# A nanobody at the surface of a Nocardia HIT family protein

The starting design was a 118-residue nanobody that sat against its target, a HIT family protein from Nocardia, mainly through its CDR2 loop.

Target sequence: MVLADELVVVTHRPAQGDWVRPGYLFVEPRRHAATLDRLDDTETIAFARTVRSSISALRQVLEPAHVFTFVAGLSIAGVHLHQHVLTRPVGTARDVAWHNADSPDAPQIHASELDGLCTELAAAMSD

Starting design: QVQLVEYGGGSVQAGGYLRLSCVASGSVDRIGTMGWYRQAPGKERELVASIPRAGIGWYADSVKGRFTISRDNAKNTVYLQMNSLKPEDTAVYYCAAADKEYGEFLYWGQGTQVTVSS

Computed backbone of the complex, before any changes:
């Protein structure tokens, strides 16, 4: 969806209807690895550089107040390593949790804008 | 430093439309995201819509599908097209701009009144 190479894939969280919170990315290694410590050195470097580039691209395109990164899903068998890369937009209300992507009060874009957003993010990631 | 001036407020009947604009001047190189807030009497100021320089508009749930935000980066101007207006949209509308280094809305206009009669 955003970018894929031989080692790493970057996707945007899909829309759940006609509207989507922009700037929620998943960074995943191509090879099945359950946790970060299962990557070899080449994969680890590619993964880390891709996370860094994803943050930079989000800042350039969406101009968020903050970008958060975390790994989750460790309790789900067979799940690939996912790095979540999540934006907090400028002007987010004080009572919205920083990691709550599904808050009804969070600003959204129309789902038809999502392909264009992913294209712009891919361009910003390419240096 | 940065000055924001709103235009286009006024009174309309429910179901009508208005177009707001906001022109930035001064240290405009510092501006990132621009947006619109509104404040109805007795309520807190709320974000209505915002748009980064890349031009991807963000909308609050209460206005999505009815309002469209756009910007012209060459003119340092942000627009808000407000369609299908409701009495609940009655408020003072404020233009705001974020400083691109700090990621916060730091610059504010004086506000323009929008009144929607039933």
């Amino acid at each position: 969806m955003v970018l894929a190479d031989e080692l790493v894939v970057v996707t945007h969280r899909p829309a759940q209807g006609d509207w989507v919170r922009p700037g929620y990315l998943f960074v995943e290694p191509r090879r099945h690895a359950a946790t970060l410590d299962r990557l070899d050195d080449t994969e680890t470097i590619a993964f880390a550089r891709t996370v860094r580039s994803s943050i930079s691209a989000l800042r350039q395109v969406l101009e968020p107040a903050h970008v958060f990164t975390f790994v989750a899903g460790l309790s789900i068998a067979g799940v690939h390593l996912h790095q979540h890369v999540l934006t907090r937009p400028v002007g987010t209300a004080r009572d919205v949790a920083w990691h709550n992507a599904d808050s009804p009060d969070a600003p959204q874009i129309h789902a038809s804008e999502l392909d264009g957003l992913c294209t712009e993010l891919a361009a910003a990631m390419s240096d | 430093q940065v000055q924001l001036v709103e235009y286009g407020g006024g009174s309309v009947q429910a179901g009508g439309y208005l177009r707001l604009s906001c022109v930035a001047s001064g240290s405009v190189d510092r501006i990132g995201t621009m947006g619109w807030y509104r404040q109805a009497p007795g309520k807190e100021r709320e974000l209505v819509a915002s748009i980064p320089r890349a031009g991807i508009g963000w909308y609050a749930d209460s206005v999505k599908g009815r309002f469209t935000i756009s910007r012209d980066n060459a003119k340092n101007t942000v627009y808000l097209q407000m369609n299908s207006l409701k009495p609940e949209d009655t408020a003072v509308y404020y233009c705001a701009a974020a400083d691109k280094e700090y990621g916060e809305f730091l610059y504010w206009g004086q506000g323009t009144q929008v009144t929607v009669s039933s």

All structures and outcomes here were predicted by computation, and none was checked by experiment. Numbering runs sequentially along each chain, not by an antibody scheme.

The binder's Thr33, Pro52 and Arg53 gathered around target Glu63. Binder Ala54, Ile56 and Trp58 covered a hydrophobic patch that included target Val61, Leu62, Pro107, Ile109 and Leu117. Binder Tyr59 and Lys64 met target Trp19 and Gln108, while Phe105 in CDR3 rested on target Val90 and Gly91.

## CDR2 and the CDR3 flank

For proline 52 to lysine, predicted binding was far lower than for the starting design. Proline had nestled against target Leu62 and Glu63, whereas the variant could not be placed reliably. A long, flexible side chain probably suited this spot poorly, even with an opposite charge nearby.

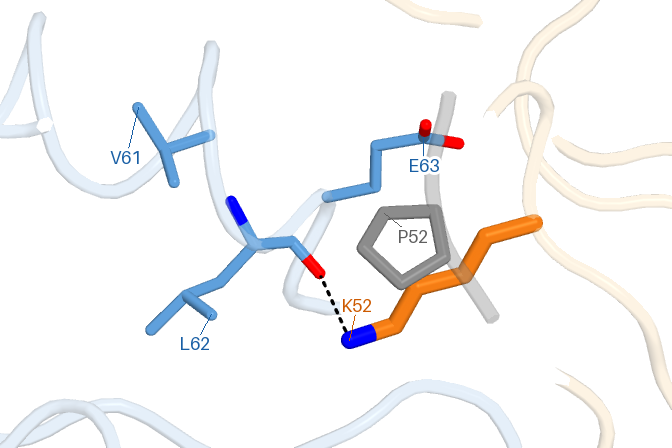
Proline 52 (gray) to lysine (orange), beside target Val61, Leu62 and Glu63 (blue). Throughout, dashed lines are the polar contacts of just the one model drawn; the text follows the consensus of the predictions, so the two can differ.

Within the binder, changing glutamate 104 to tyrosine decreased predicted affinity. Glutamate had only grazed target Val90, and no dependable pose emerged for tyrosine, so the contacts left the loss unexplained.

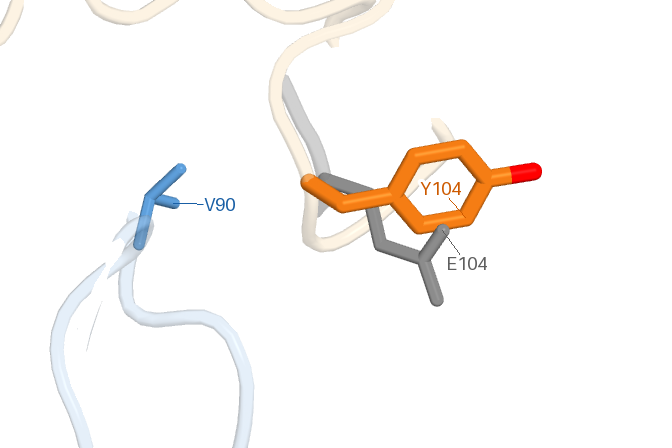
Glutamate 104 to tyrosine, beside target Val90.

With alanine 54 to arginine and tyrosine 59 to glutamate together, modelled binding went down sharply, and the pose became uncertain. Alanine had lain against target Val61 and tyrosine against target Trp19. Both replacements put charge at nonpolar contacts, and either could have been responsible.

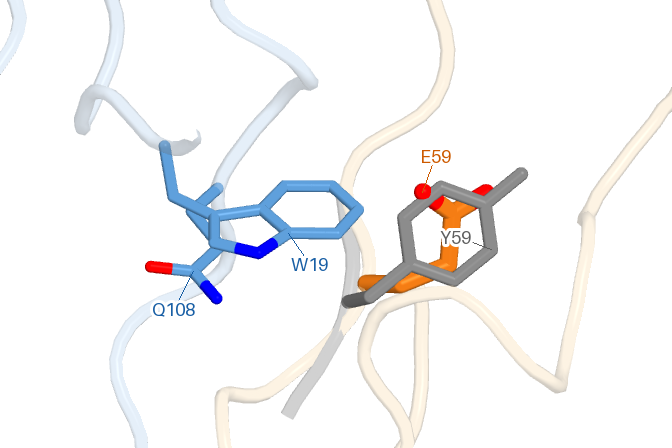
Tyrosine 59 to glutamate, with target Trp19 and Gln108.

For isoleucine 56 to arginine, expected binding was much lower. Isoleucine had contacted target Ile109 and Leu117, and the variant found no convincing position. Those hydrocarbon side chains presumably offered a charged group nothing in return for shedding its water.

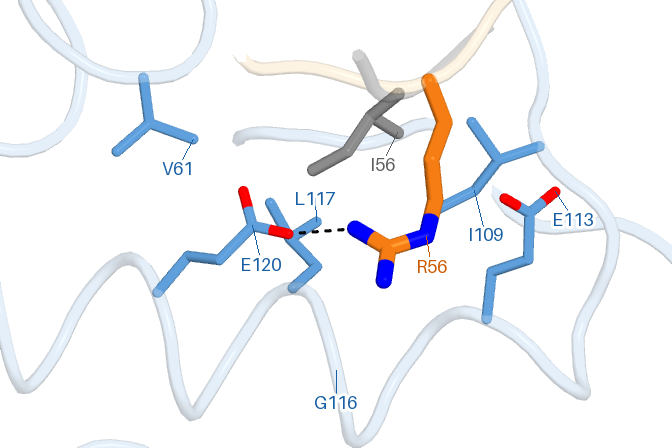
Isoleucine 56 to arginine, near target Val61, Ile109, Glu113 and Leu117.

Changing tyrosine 59 to threonine decreased computed affinity. Tyrosine had leaned on target Trp19 and made a backbone-to-backbone hydrogen bond with target Gln108. The new pose was unreliable, but threonine retains the same backbone groups, so the missing ring was a plausible cause.

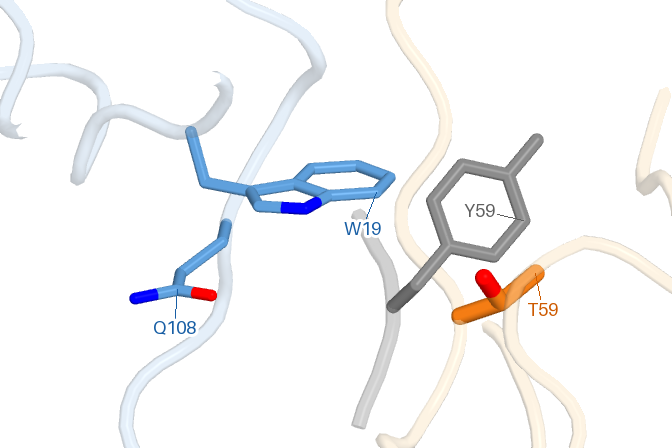
Tyrosine 59 to threonine, with target Trp19 and Gln108.

With proline 52 to threonine and glycine 57 to alanine, predicted binding fell steeply, leaving no trustworthy pose. Glycine had only skimmed target Gln108 and Ile109. Losing proline's fit against target Leu62 and Glu63 would agree with the lysine result, although the two replacements were not separated.

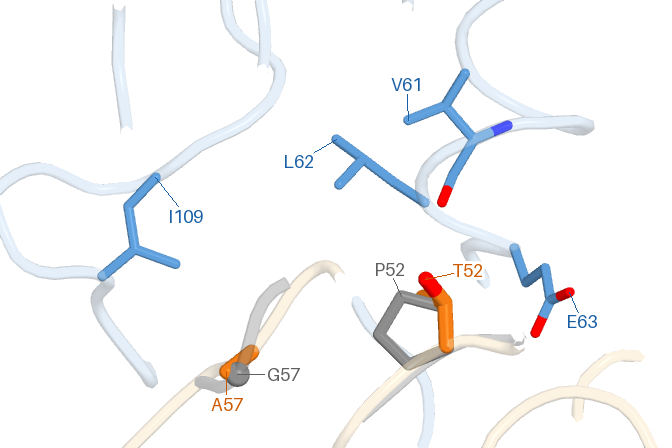
Proline 52 to threonine and glycine 57 to alanine, overlaid on the earlier design's pose, with target Val61, Leu62, Glu63 and Ile109.

For tryptophan 58 to phenylalanine, predicted binding was higher, and this variant replaced the starting design as the running best. The smaller ring kept the contacts with target Pro22, Leu62, Pro89, Pro107 and Ile109, while binder Leu47 newly reached target Gly91 and Pro107. Less bulk may have let the surfaces settle together more comfortably.

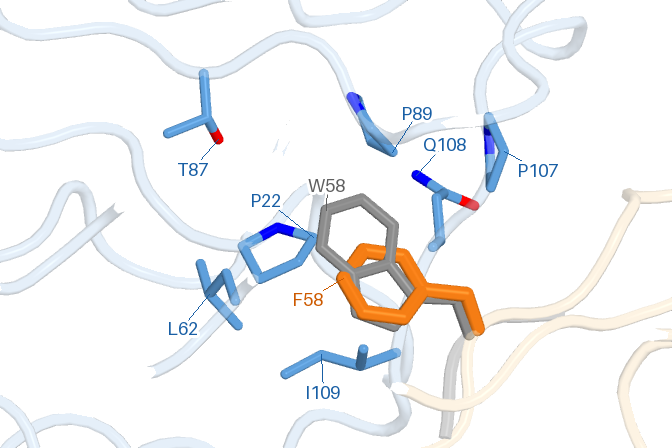
Tryptophan 58 to phenylalanine, among target Pro22, Leu62, Pro89, Pro107 and Ile109.

Within that binder, changing isoleucine 56 to arginine and glutamate 104 to tryptophan greatly decreased modelled affinity. No credible pose remained. Arg56 alone had already been damaging, so disruption beside target Ile109 and Leu117 seemed likely, while tryptophan's share stayed unknown.

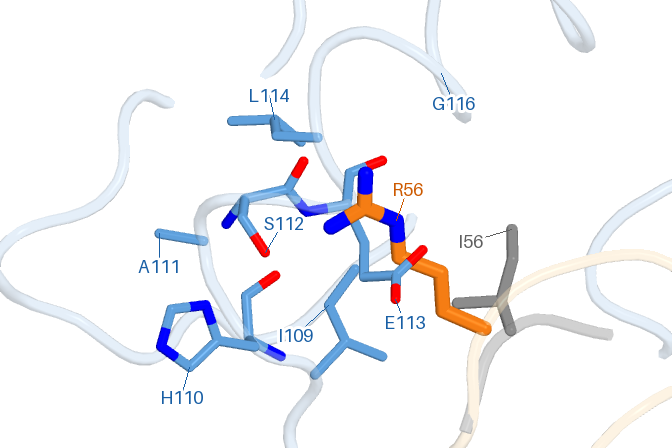
Isoleucine 56 to arginine, overlaid on the earlier design's pose, near target Ile109, Glu113 and Leu114.

## The hydrophobic patch and its polar rim

With glycine 32 to serine and phenylalanine 58 to glutamine, computed binding went up, and both were carried forward. Serine, like glycine, scarcely met target Glu63. Glutamine kept only target Pro22 and Pro107 from the ring's partners. Binder Leu47 lost its new contacts and binder Ile56 left target Ile109, but binder Asp61 gained a hydrogen bond to target Gln108. That bond may have helped offset the lost packing, though neither replacement could be credited alone.

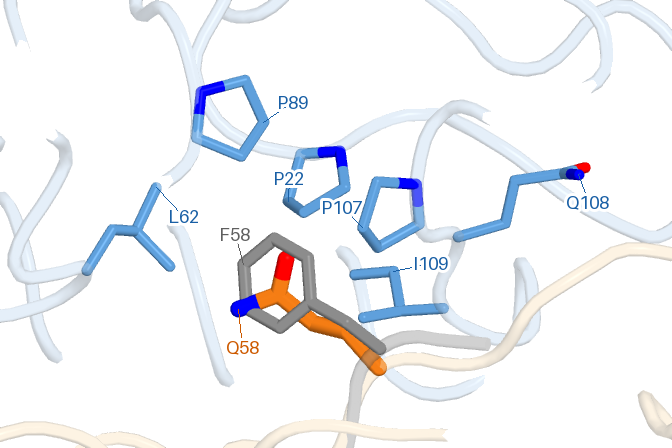
Phenylalanine 58 to glutamine, near target Pro22, Leu62, Pro107 and Gln108.

For glycine 57 to arginine and glycine 103 to arginine, expected binding was higher, and both joined the running best. Arg57 formed a salt bridge with target Glu113. Arg103 lay against target Ala65, though close to the like charge of target Arg59. Binder Leu47 regained target Pro107, and binder Ile56 picked up target Val61 and Leu62. Together these gains plausibly outweighed any repulsion, but each arginine's contribution was unresolved.

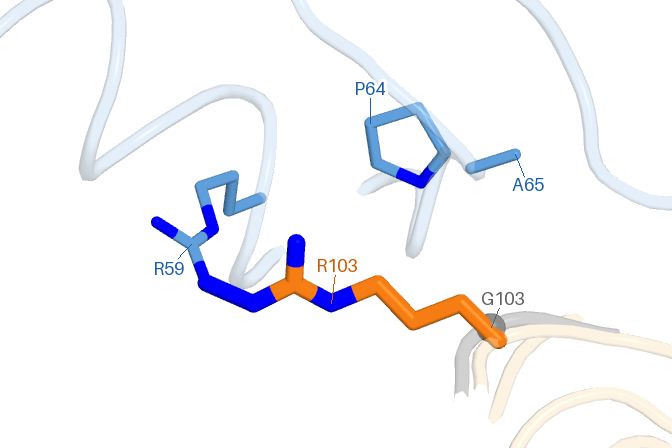
Glycine 103 to arginine, with target Arg59, Pro64 and Ala65.

## Around target Glu63 and Val90

Changing arginine 53 to tyrosine and glutamate 104 to serine greatly decreased predicted affinity. Tyrosine kept the backbone hydrogen bond to target Glu63 but lost arginine's salt bridge and packing there. Serine, like glutamate, merely brushed target Val90. The contacts therefore pointed toward position 53, without isolating it.

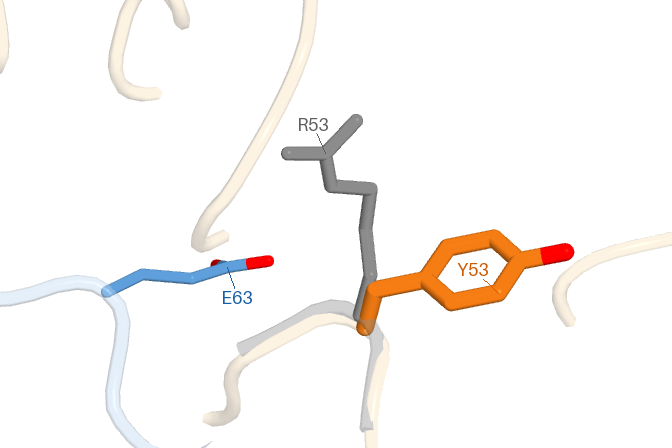
Arginine 53 to tyrosine, beside target Glu63.

With phenylalanine 105 to tryptophan, modelled binding stayed about level. Tryptophan still rested on target Val90 and added a hydrogen bond to its backbone, but gave up target Gly91. The exchange appeared roughly even, and the running best kept phenylalanine.

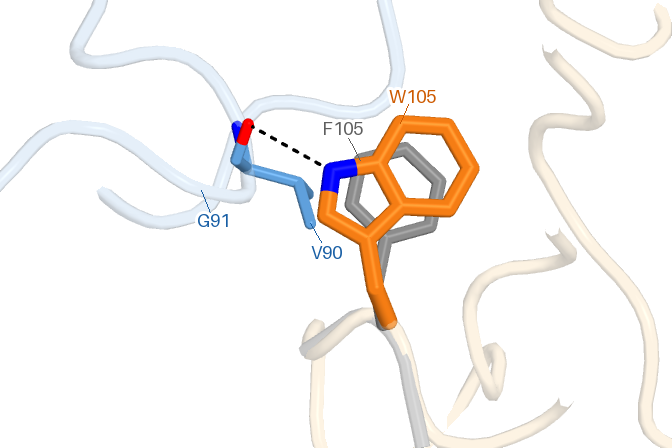
Phenylalanine 105 to tryptophan, with target Val90 and Gly91.

For arginine 53 to asparagine, computed binding was lower. Asparagine preserved the backbone hydrogen bond to target Glu63 and offered a side-chain hydrogen bond in place of the salt bridge and packing. This single replacement suggested that a short, neutral partner served the carboxylate less well than a long, positive one.

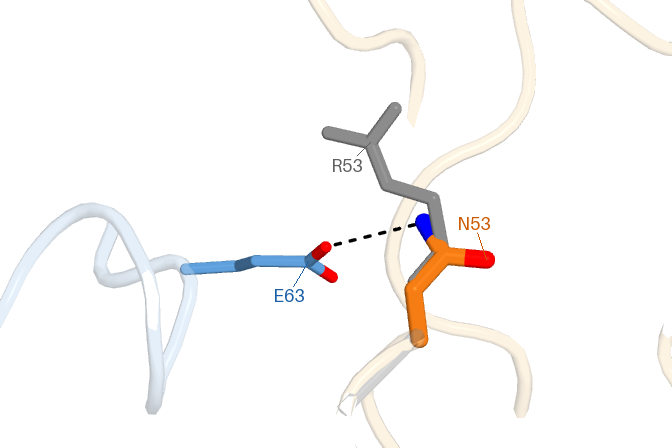
Arginine 53 to asparagine, beside target Glu63.

Changing proline 52 to arginine and glutamine 58 to lysine sharply decreased expected affinity, and the binder's placement became doubtful. Proline had fitted against target Leu62 and Glu63, and glutamine against target Pro22 and Pro107. Every variant lacking Pro52 had fared badly, although charge beside the target's prolines could also have hurt.

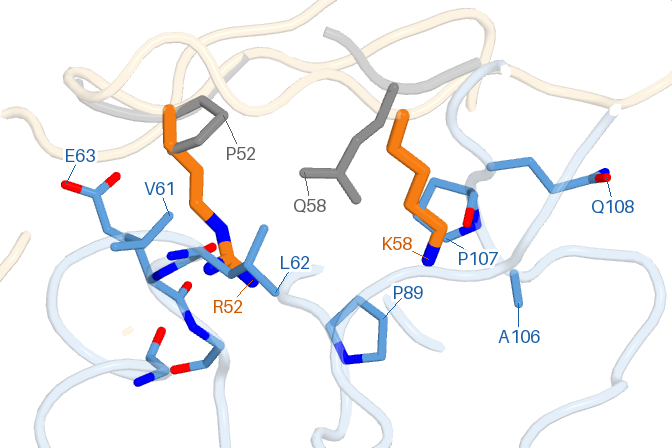
Proline 52 to arginine and glutamine 58 to lysine, overlaid on the earlier design's pose, near target Leu62, Glu63, Pro89 and Pro107.

With alanine 98 to isoleucine, predicted binding dropped steeply. Isoleucine pressed against target Val90, which alanine had hardly reached. Elsewhere, however, binder Pro52 lost target Leu62, and binder Arg53 lost its backbone hydrogen bond and packing with target Glu63. The added bulk seemed to buy a local contact by shifting CDR2 out of place.

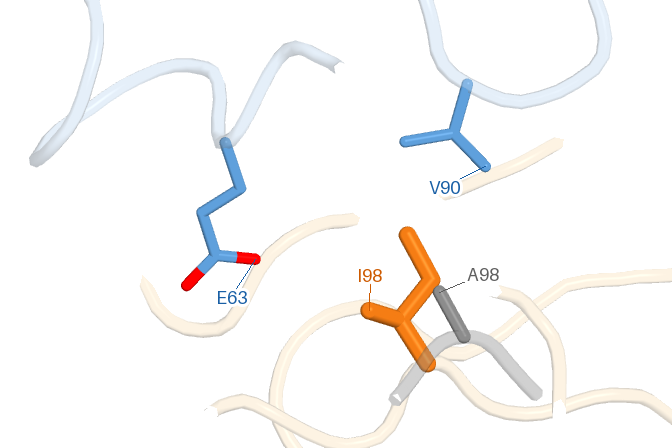
Alanine 98 to isoleucine, with target Glu63 and Val90.

## The whole interface

The best design overall combined glycine 32 to serine, glycine 57 to arginine, tryptophan 58 to glutamine and glycine 103 to arginine. Its predicted binding was far better than the starting design's, and its interface was modelled with confidence.

Final design: QVQLVEYGGGSVQAGGYLRLSCVASGSVDRISTMGWYRQAPGKERELVASIPRAGIRQYADSVKGRFTISRDNAKNTVYLQMNSLKPEDTAVYYCAAADKEYREFLYWGQGTQVTVSS

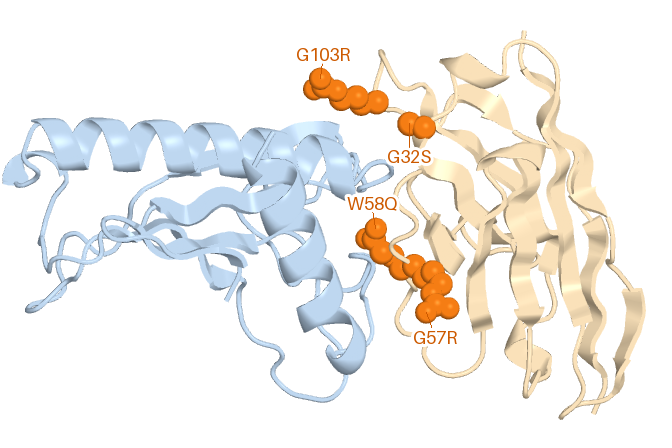
The final complex, with the target pale blue, the binder pale orange and side chains that differ from the start as orange spheres.

The predictions favored a binder that held target Glu63 with hydrogen bonds from Thr33, a compact Pro52 and a positive Arg53. They favored hydrophobic Ile56 against target Val61, Leu62 and Leu117, and aromatic Tyr59 against target Trp19, with binder Asp61 and Lys64 hydrogen bonding to target Gln108. Binder position 58 did better with phenylalanine than tryptophan, and better again with glutamine when accompanied by Ser32. Arginines at binder positions 57 and 103 helped as a pair, reaching target Glu113 and Ala65, and either phenylalanine or tryptophan served at binder position 105.

The predictions disfavored replacing the binder's Pro52, putting arginine at 56, removing the charge at 53 or the ring at 59, and placing tyrosine at 104. They also warned against bulk at binder position 98, where a new contact came at the expense of the grip around target Glu63.